Student: The target is an alanine acetyltransferase from Dictyobacter vulcani: MNVIETDRLILRHLTTEDGAFLLALMNDPSWLQFIGDNGVRTLEDACTYIVSGPVAMYARVGFGLYLTALKEDHTPIGICGLIKRESLEDVDIGFAFLSQFWSPGYAYESASAVIAHGRQVLGLQRIVANHLTR

The starting binder is this nanobody: QVQLQESGGGLVQAGGSLRLSCAASGTIDSDYATGWYRQAPGKERELVASILFNGRTNYADSVKGRFTISRDNAKNTVYLQMNSLKPEDTAVYYCAVIDILGFPSSRRKDYWGQGTQVTVSS

This is the structural model for those sequences.
Amino acid sequence: MNVIETDRLILRHLTTEDGAFLLALMNDPSWLQFIGDNGVRTLEDACTYIVSGPVAMYARVGFGLYLTALKEDHTPIGICGLIKRESLEDVDIGFAFLSQFWSPGYAYESASAVIAHGRQVLGLQRIVANHLTR
Amino acid sequence: QVQLQESGGGLVQAGGSLRLSCAASGTIDSDYATGWYRQAPGKERELVASILFNGRTNYADSVKGRFTISRDNAKNTVYLQMNSLKPEDTAVYYCAVIDILGFPSSRRKDYWGQGTQVTVSS
Repeated sequence: MNVIETDRLILRHLTTEDGAFLLALMNDPSWLQFIGDNGVRTLEDACTYIVSGPVAMYARVGFGLYLTALKEDHTPIGICGLIKRESLEDVDIGFAFLSQFWSPGYAYESASAVIAHGRQVLGLQRIVANHLTR
Repeated sequence: QVQLQESGGGLVQAGGSLRLSCAASGTIDSDYATGWYRQAPGKERELVASILFNGRTNYADSVKGRFTISRDNAKNTVYLQMNSLKPEDTAVYYCAVIDILGFPSSRRKDYWGQGTQVTVSS
């Protein structure tokens, strides 16, 4: 079920069938460097992350982090989407891609589409990148 | 702000039981999971058990059937009941409150206790 399509990418809901991909992504050097080590080491850990994080968020607010895949062959390359934390008022954007897919501008392409989707389809007025000290 | 205080560690003979407690100060919402981690000398810290805001639990394979995580919301306390203890369970046990998603946020914090020693003698 595709949520967003771009020129080169498809963004869809994560399911537990994506567990092996998530395990690899969360242990990729890019994830460890920019996000940190979440302690996800096994397929079971990755599936628990999917159910308790993104899937629970879809149910709670109607959006979340999406599996990002190449449109041509459906190869998963990362995740990208919107995050609503219970303790924070603003919706923020998050993404992480396997390091081998950084150069072609996929992060910019997917993030731009997620922002447009949030504004036009979900009616969100404000989307932030939550790197600010406040 | 969350502060965590572990208790209940100690020395126990193999086959015995201990119950660890993690008392939290402050509010823990649905963005967090509470868990027990352990680190034995010379080894990396590993997840032992976790419990989500909605009550779902997860266990390391090495402890399934022997350890039970539970929560008392009235006391804001999470417990780890450890039965049938083995010398291999010897470690410092840490309580932690971990952001489920892990993505960077200006207000994202993981919270860790100071640890409690569990020693299982043969």

What is the site like?

Tutor: The target offers a helix bearing T48, Y49 and S52, hydrophobic strand residues such as L65, I83 and F95, and a largely polar loop from K84 to L88. All structures and binding effects here are computed, and none has been tested experimentally. Each variant is compared with the reference, the best design so far. Initially that is the starting nanobody, which has no reliable pose.

Student: In which direction do S30E and I100V push binding?

Tutor: Downward, by prediction. Neither design docks convincingly, so contacts cannot explain why.

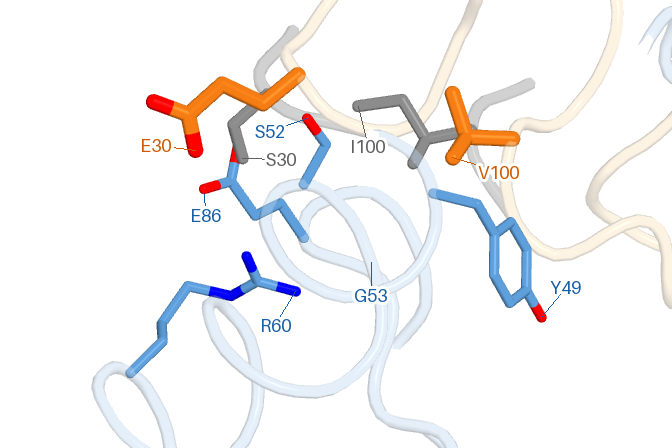
S30E and I100V near target Y49, S52 and E86, with old side chains gray, new ones orange and target residues blue. The close-ups each come from a single predicted structure, whose polar contacts are dashed; the text counts only contacts that most of the models share.

Student: How would P104L, in CDR3, change the interaction?

Tutor: It is predicted to weaken it. The pose is again too uncertain to interpret.

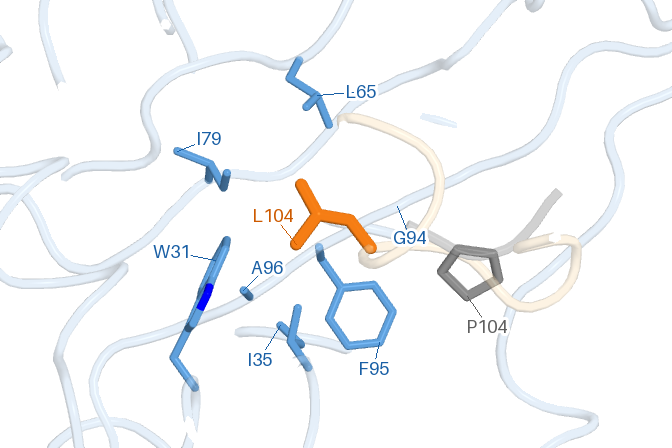
P104L near target L65, I79 and F95, with the old binder overlaid on the new pose.

Student: What does L52F do to the strength of the complex?

Tutor: Strengthens it greatly in the model. A well-defined pose emerges, with F52 in CDR2 resting against target T48 and S52. The broad ring may seat on that helix better than leucine. This becomes the reference.

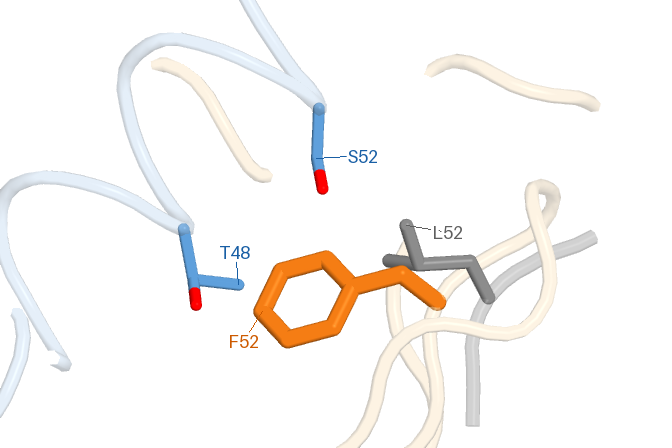
L52F beside target T48 and S52.

Student: Do S30Y and R107Y make this a better binder?

Tutor: No, a far worse one is predicted. In the reference, S30 in CDR1 hydrogen-bonds to target E86, and R107 in CDR3 lies against target L88. The variant has no dependable pose, and neither substitution can be blamed alone.

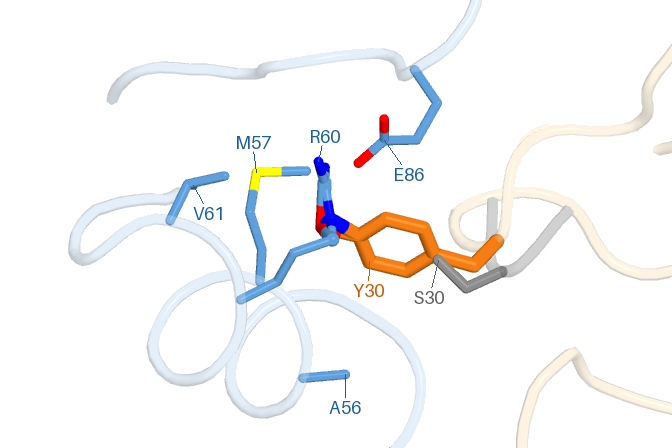
S30Y near target M57, R60 and E86.

Student: Which way do D31Q and R107L push binding?

Tutor: Sharply downward in the prediction, and the pose becomes uncertain. Binder D31 forms a salt bridge with target R60, which neutral glutamine cannot keep. That may matter, as may replacing R107 beside target L88.

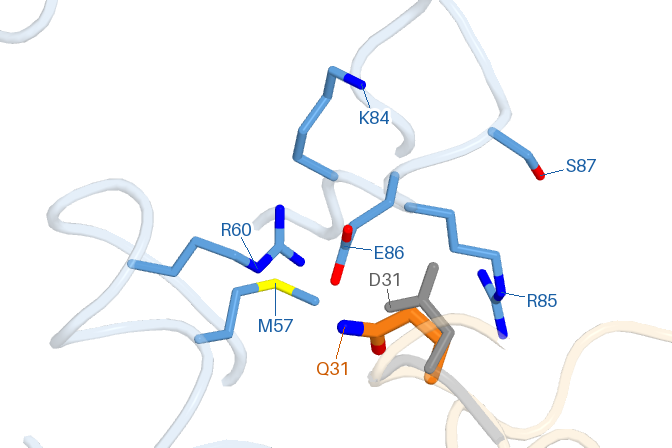
D31Q overlaid on the reference pose, near target R60, R85 and E86.

Student: How would S30E with S105L change the interaction?

Tutor: It is expected to weaken it greatly, leaving no clear pose. Glutamate could repel target E86, the partner of S30, while leucine adds bulk where S105 only grazes target N130. Both explanations are tentative.

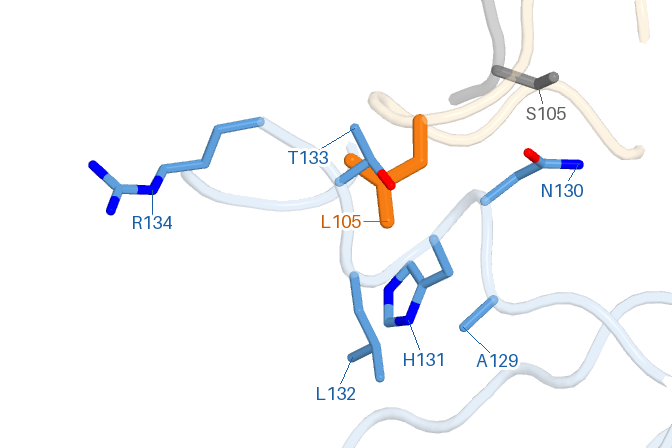
S105L overlaid on the reference pose, near target N130 and H131.

Student: What do D29E and R107Y do to the complex?

Tutor: Weaken it severely, as modelled. E29 adds hydrogen bonds to target S87 but, like aspartate, sits near the negative charge of target E86. Y107 keeps the contact with target L88 and adds N130. However, binder D31 loses its salt bridge to target R60, which may outweigh those gains.

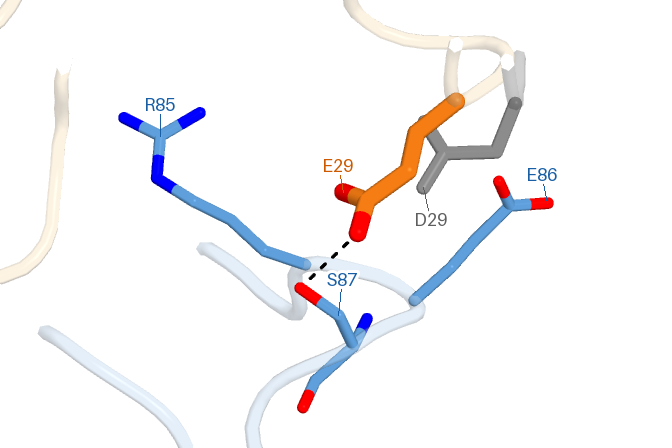
D29E beside target R85, E86 and S87.

Student: Do D29Y and S105F improve the binder?

Tutor: No, it is predicted to be much worse. Y29 removes the like charge beside target E86, and F105 reaches target F95 and H131. Yet binder D31 and K64 lose their salt bridges to target R60 and E44. Fitting the rings may shift the whole nanobody.

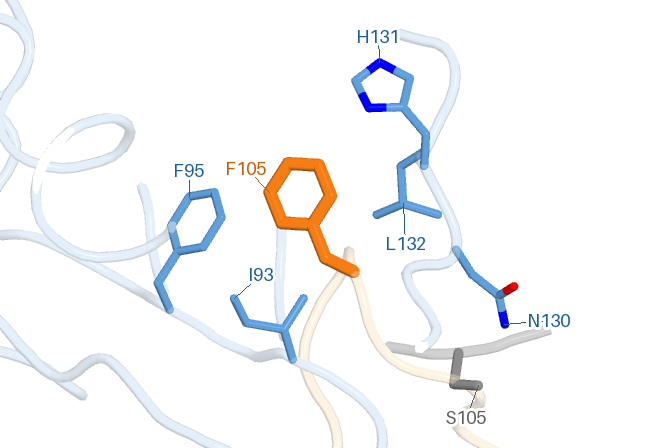
S105F near target F95, N130 and H131, with the old binder overlaid on the new pose.

Student: In which direction do S30T and L101W move binding?

Tutor: Downward, in the model. L101 in CDR3 nestles among target G53, P54, L65 and I83. Tryptophan also reaches target M57 and R85, but gives up a backbone hydrogen bond to Y49, and T30 loses the backbone bond to target E86. The extra packing may not repay those losses.

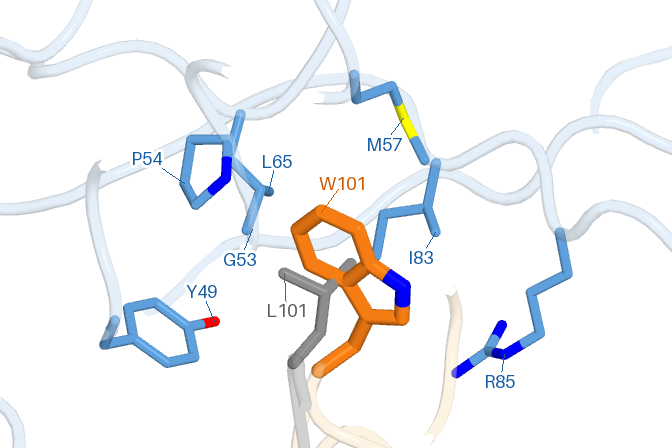
L101W among target Y49, M57, L65 and I83.

Student: How would A33K and R56Y change the interaction?

Tutor: They are predicted to strengthen it, giving a new reference. K33 in CDR1 brushes target N38, where alanine has no steady partner. Y56 in CDR2 covers target T48 and V51 as arginine does, and a ring may suit that uncharged patch better. Binder R108 also gains contacts with target S87 and L88. The credit cannot be divided.

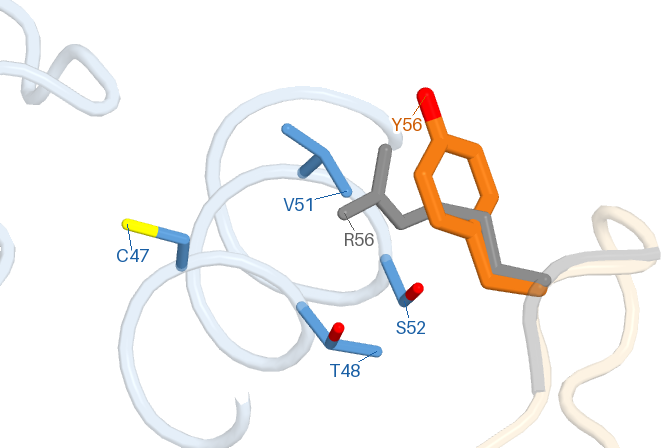
R56Y beside target T48 and V51.

Student: What do L101M and G102S do to the strength of the complex?

Tutor: Reduce it greatly, by prediction. M101 keeps similar hydrophobic neighbours but trades backbone bonds to target N38 and Y49 for one to R85. S102, like glycine, makes little contact, and binder S30 loses its backbone bond to target E86. Replacing flexible glycine may distort the loop.

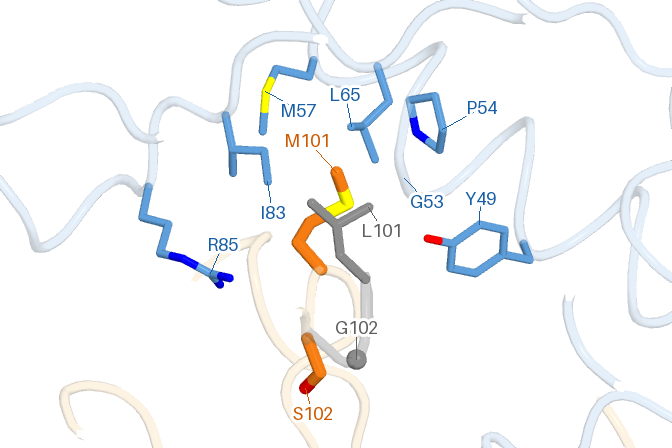
L101M and G102S near target Y49, L65 and R85.

Student: Does P104L make the current reference a better binder?

Tutor: No, a far worse one in the model. Proline skims target F34, I35, N130 and H131, whereas leucine meets L65. Binder F103 loses its own contact with that residue, and binder S30 and L101 lose backbone bonds. Leucine seems to displace its neighbour for little return.

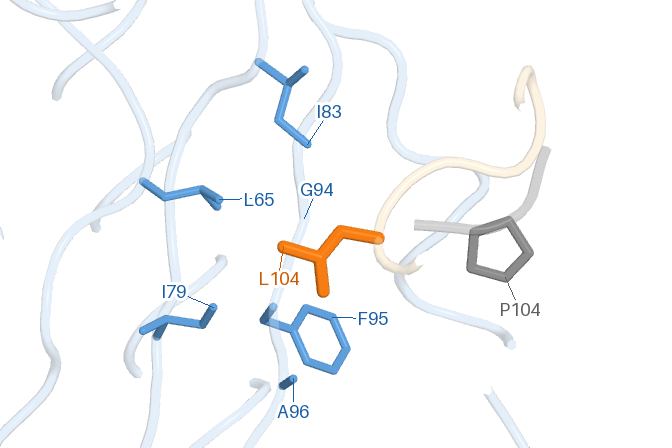
P104L near target L65, I83 and F95, with the old binder overlaid on the new pose.

Student: Where do S30V and I100L push binding?

Tutor: Downward, according to the prediction. L100 touches target S52 just as isoleucine does. V30 leans on target R60 instead of bonding to E86, and binder D31 loses its salt bridge. That suggests a cost in CDR1, though neither substitution is isolated.

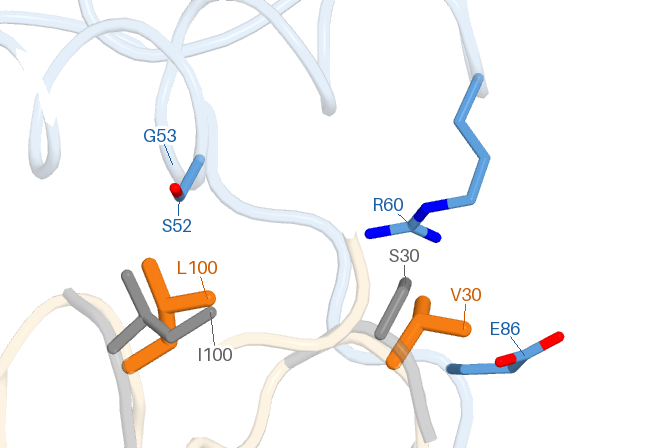
S30V and I100L near target S52, R60 and E86.

Student: How would L101F with P104L change the interaction?

Tutor: It is expected to strengthen it, and both are carried forward. F101 lies against target G53, M57, L65 and I83, its backbone now bonding to R85. L104 replaces proline's glancing contacts with packing against target L65, I79, I83, F95 and A96, while binder F103 gives up some contacts. Since P104L alone is unfavourable, F101 probably helps the loop seat the leucine.

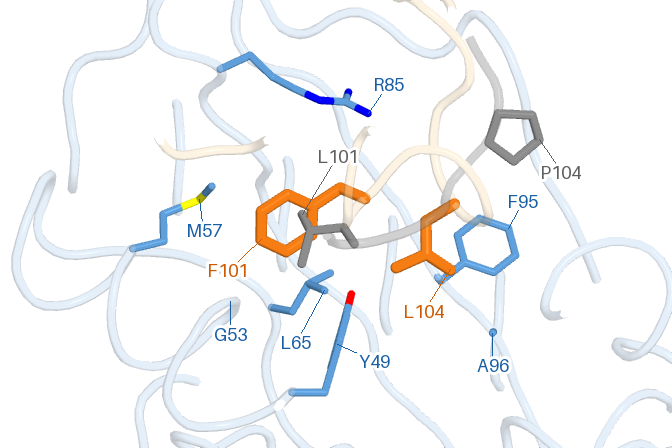
L101F and P104L among target M57, L65, F95 and A96.

Student: What do N54H and L104H do to the complex?

Tutor: Weaken it greatly, as computed. H54 in CDR2 loses asparagine's hydrogen bond to target S52. H104 leaves the hydrophobic patch and only brushes target I35, N130 and H131, perhaps because histidine is too polar for leucine's place.

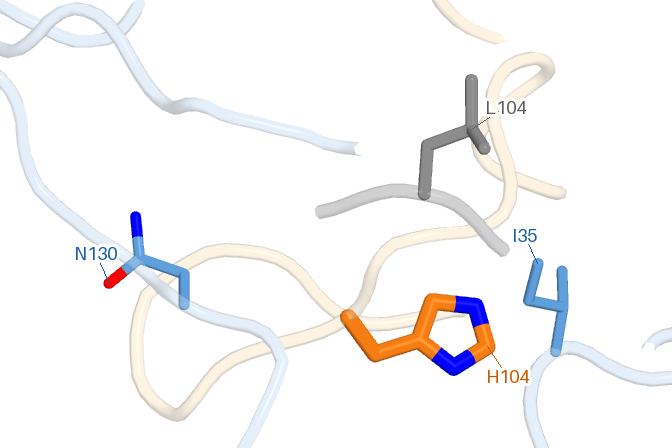
L104H near target I35 and N130, with the old binder overlaid on the new pose.

Student: Does S106V make a better binder?

Tutor: No, a worse one is predicted. Serine has no steady partner, while V106 makes backbone bonds to target R85 and D92. Binder F52 and R107 lose contact with target Y49 and V128, respectively, but the contacts do not clearly explain the net loss.

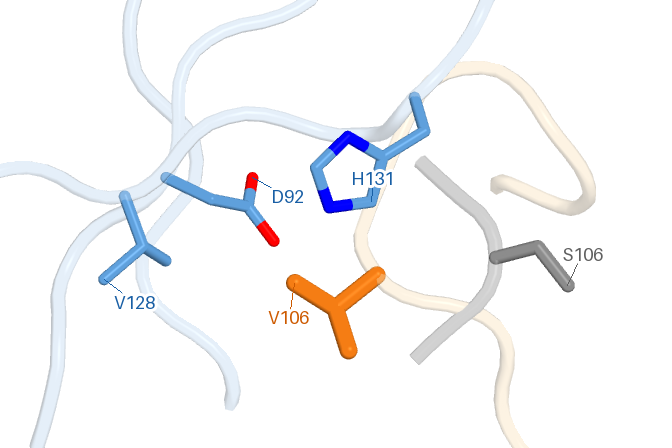
S106V near target D92, V128 and H131.

Student: In which direction do S30M and F101S push binding?

Tutor: Steeply downward, in the model. M30 rests on target R60 without serine's bonds to E86, and S101 hardly reaches the surface that phenylalanine covers. Both losses plausibly contribute.

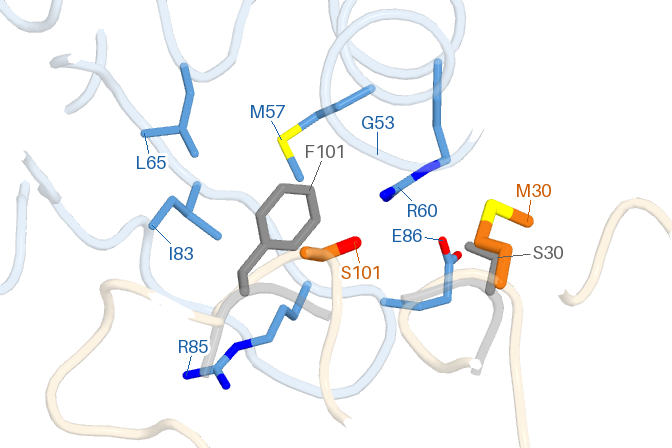
S30M and F101S near target R60, L65, I83 and E86.

Student: Which design is best overall?

Tutor: The one carrying A33K, L52F, R56Y, L101F and P104L, predicted to bind far better than the start, with a well-defined interface: QVQLQESGGGLVQAGGSLRLSCAASGTIDSDYKTGWYRQAPGKERELVASIFFNGYTNYADSVKGRFTISRDNAKNTVYLQMNSLKPEDTAVYYCAVIDIFGFLSSRRKDYWGQGTQVTVSS

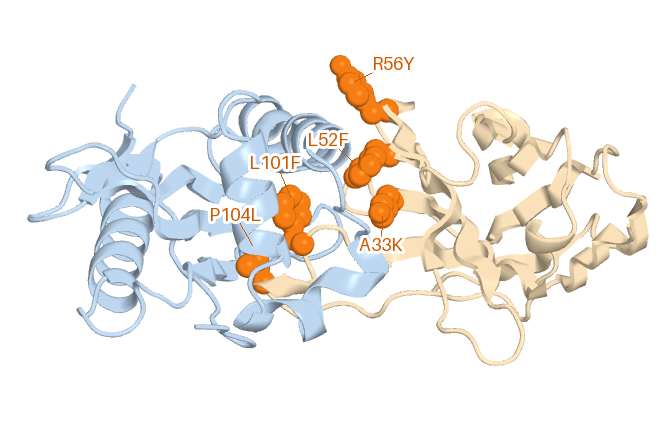
The final complex, with the target pale blue, the binder pale orange and side chains that differ from the start as orange spheres.

Student: What does this target want from a binder?

Tutor: The predictions favor aromatic side chains against the target helix: F52 above all, and Y56, which arrives together with K33. They favor F101 and L104 as a hydrophobic pair over target L65 and I83. Around these sit polar anchors: a small hydroxyl at binder 30 for target E86, and salt bridges from binder D31, D99 and R107 to target R60, R85 and D92, respectively.

They argue against P104L without F101. Judging from paired substitutions, they also disfavor larger residues at binder 30, polar ones at 101 or 104, replacing R107, and packing gained at the expense of the D31 salt bridge.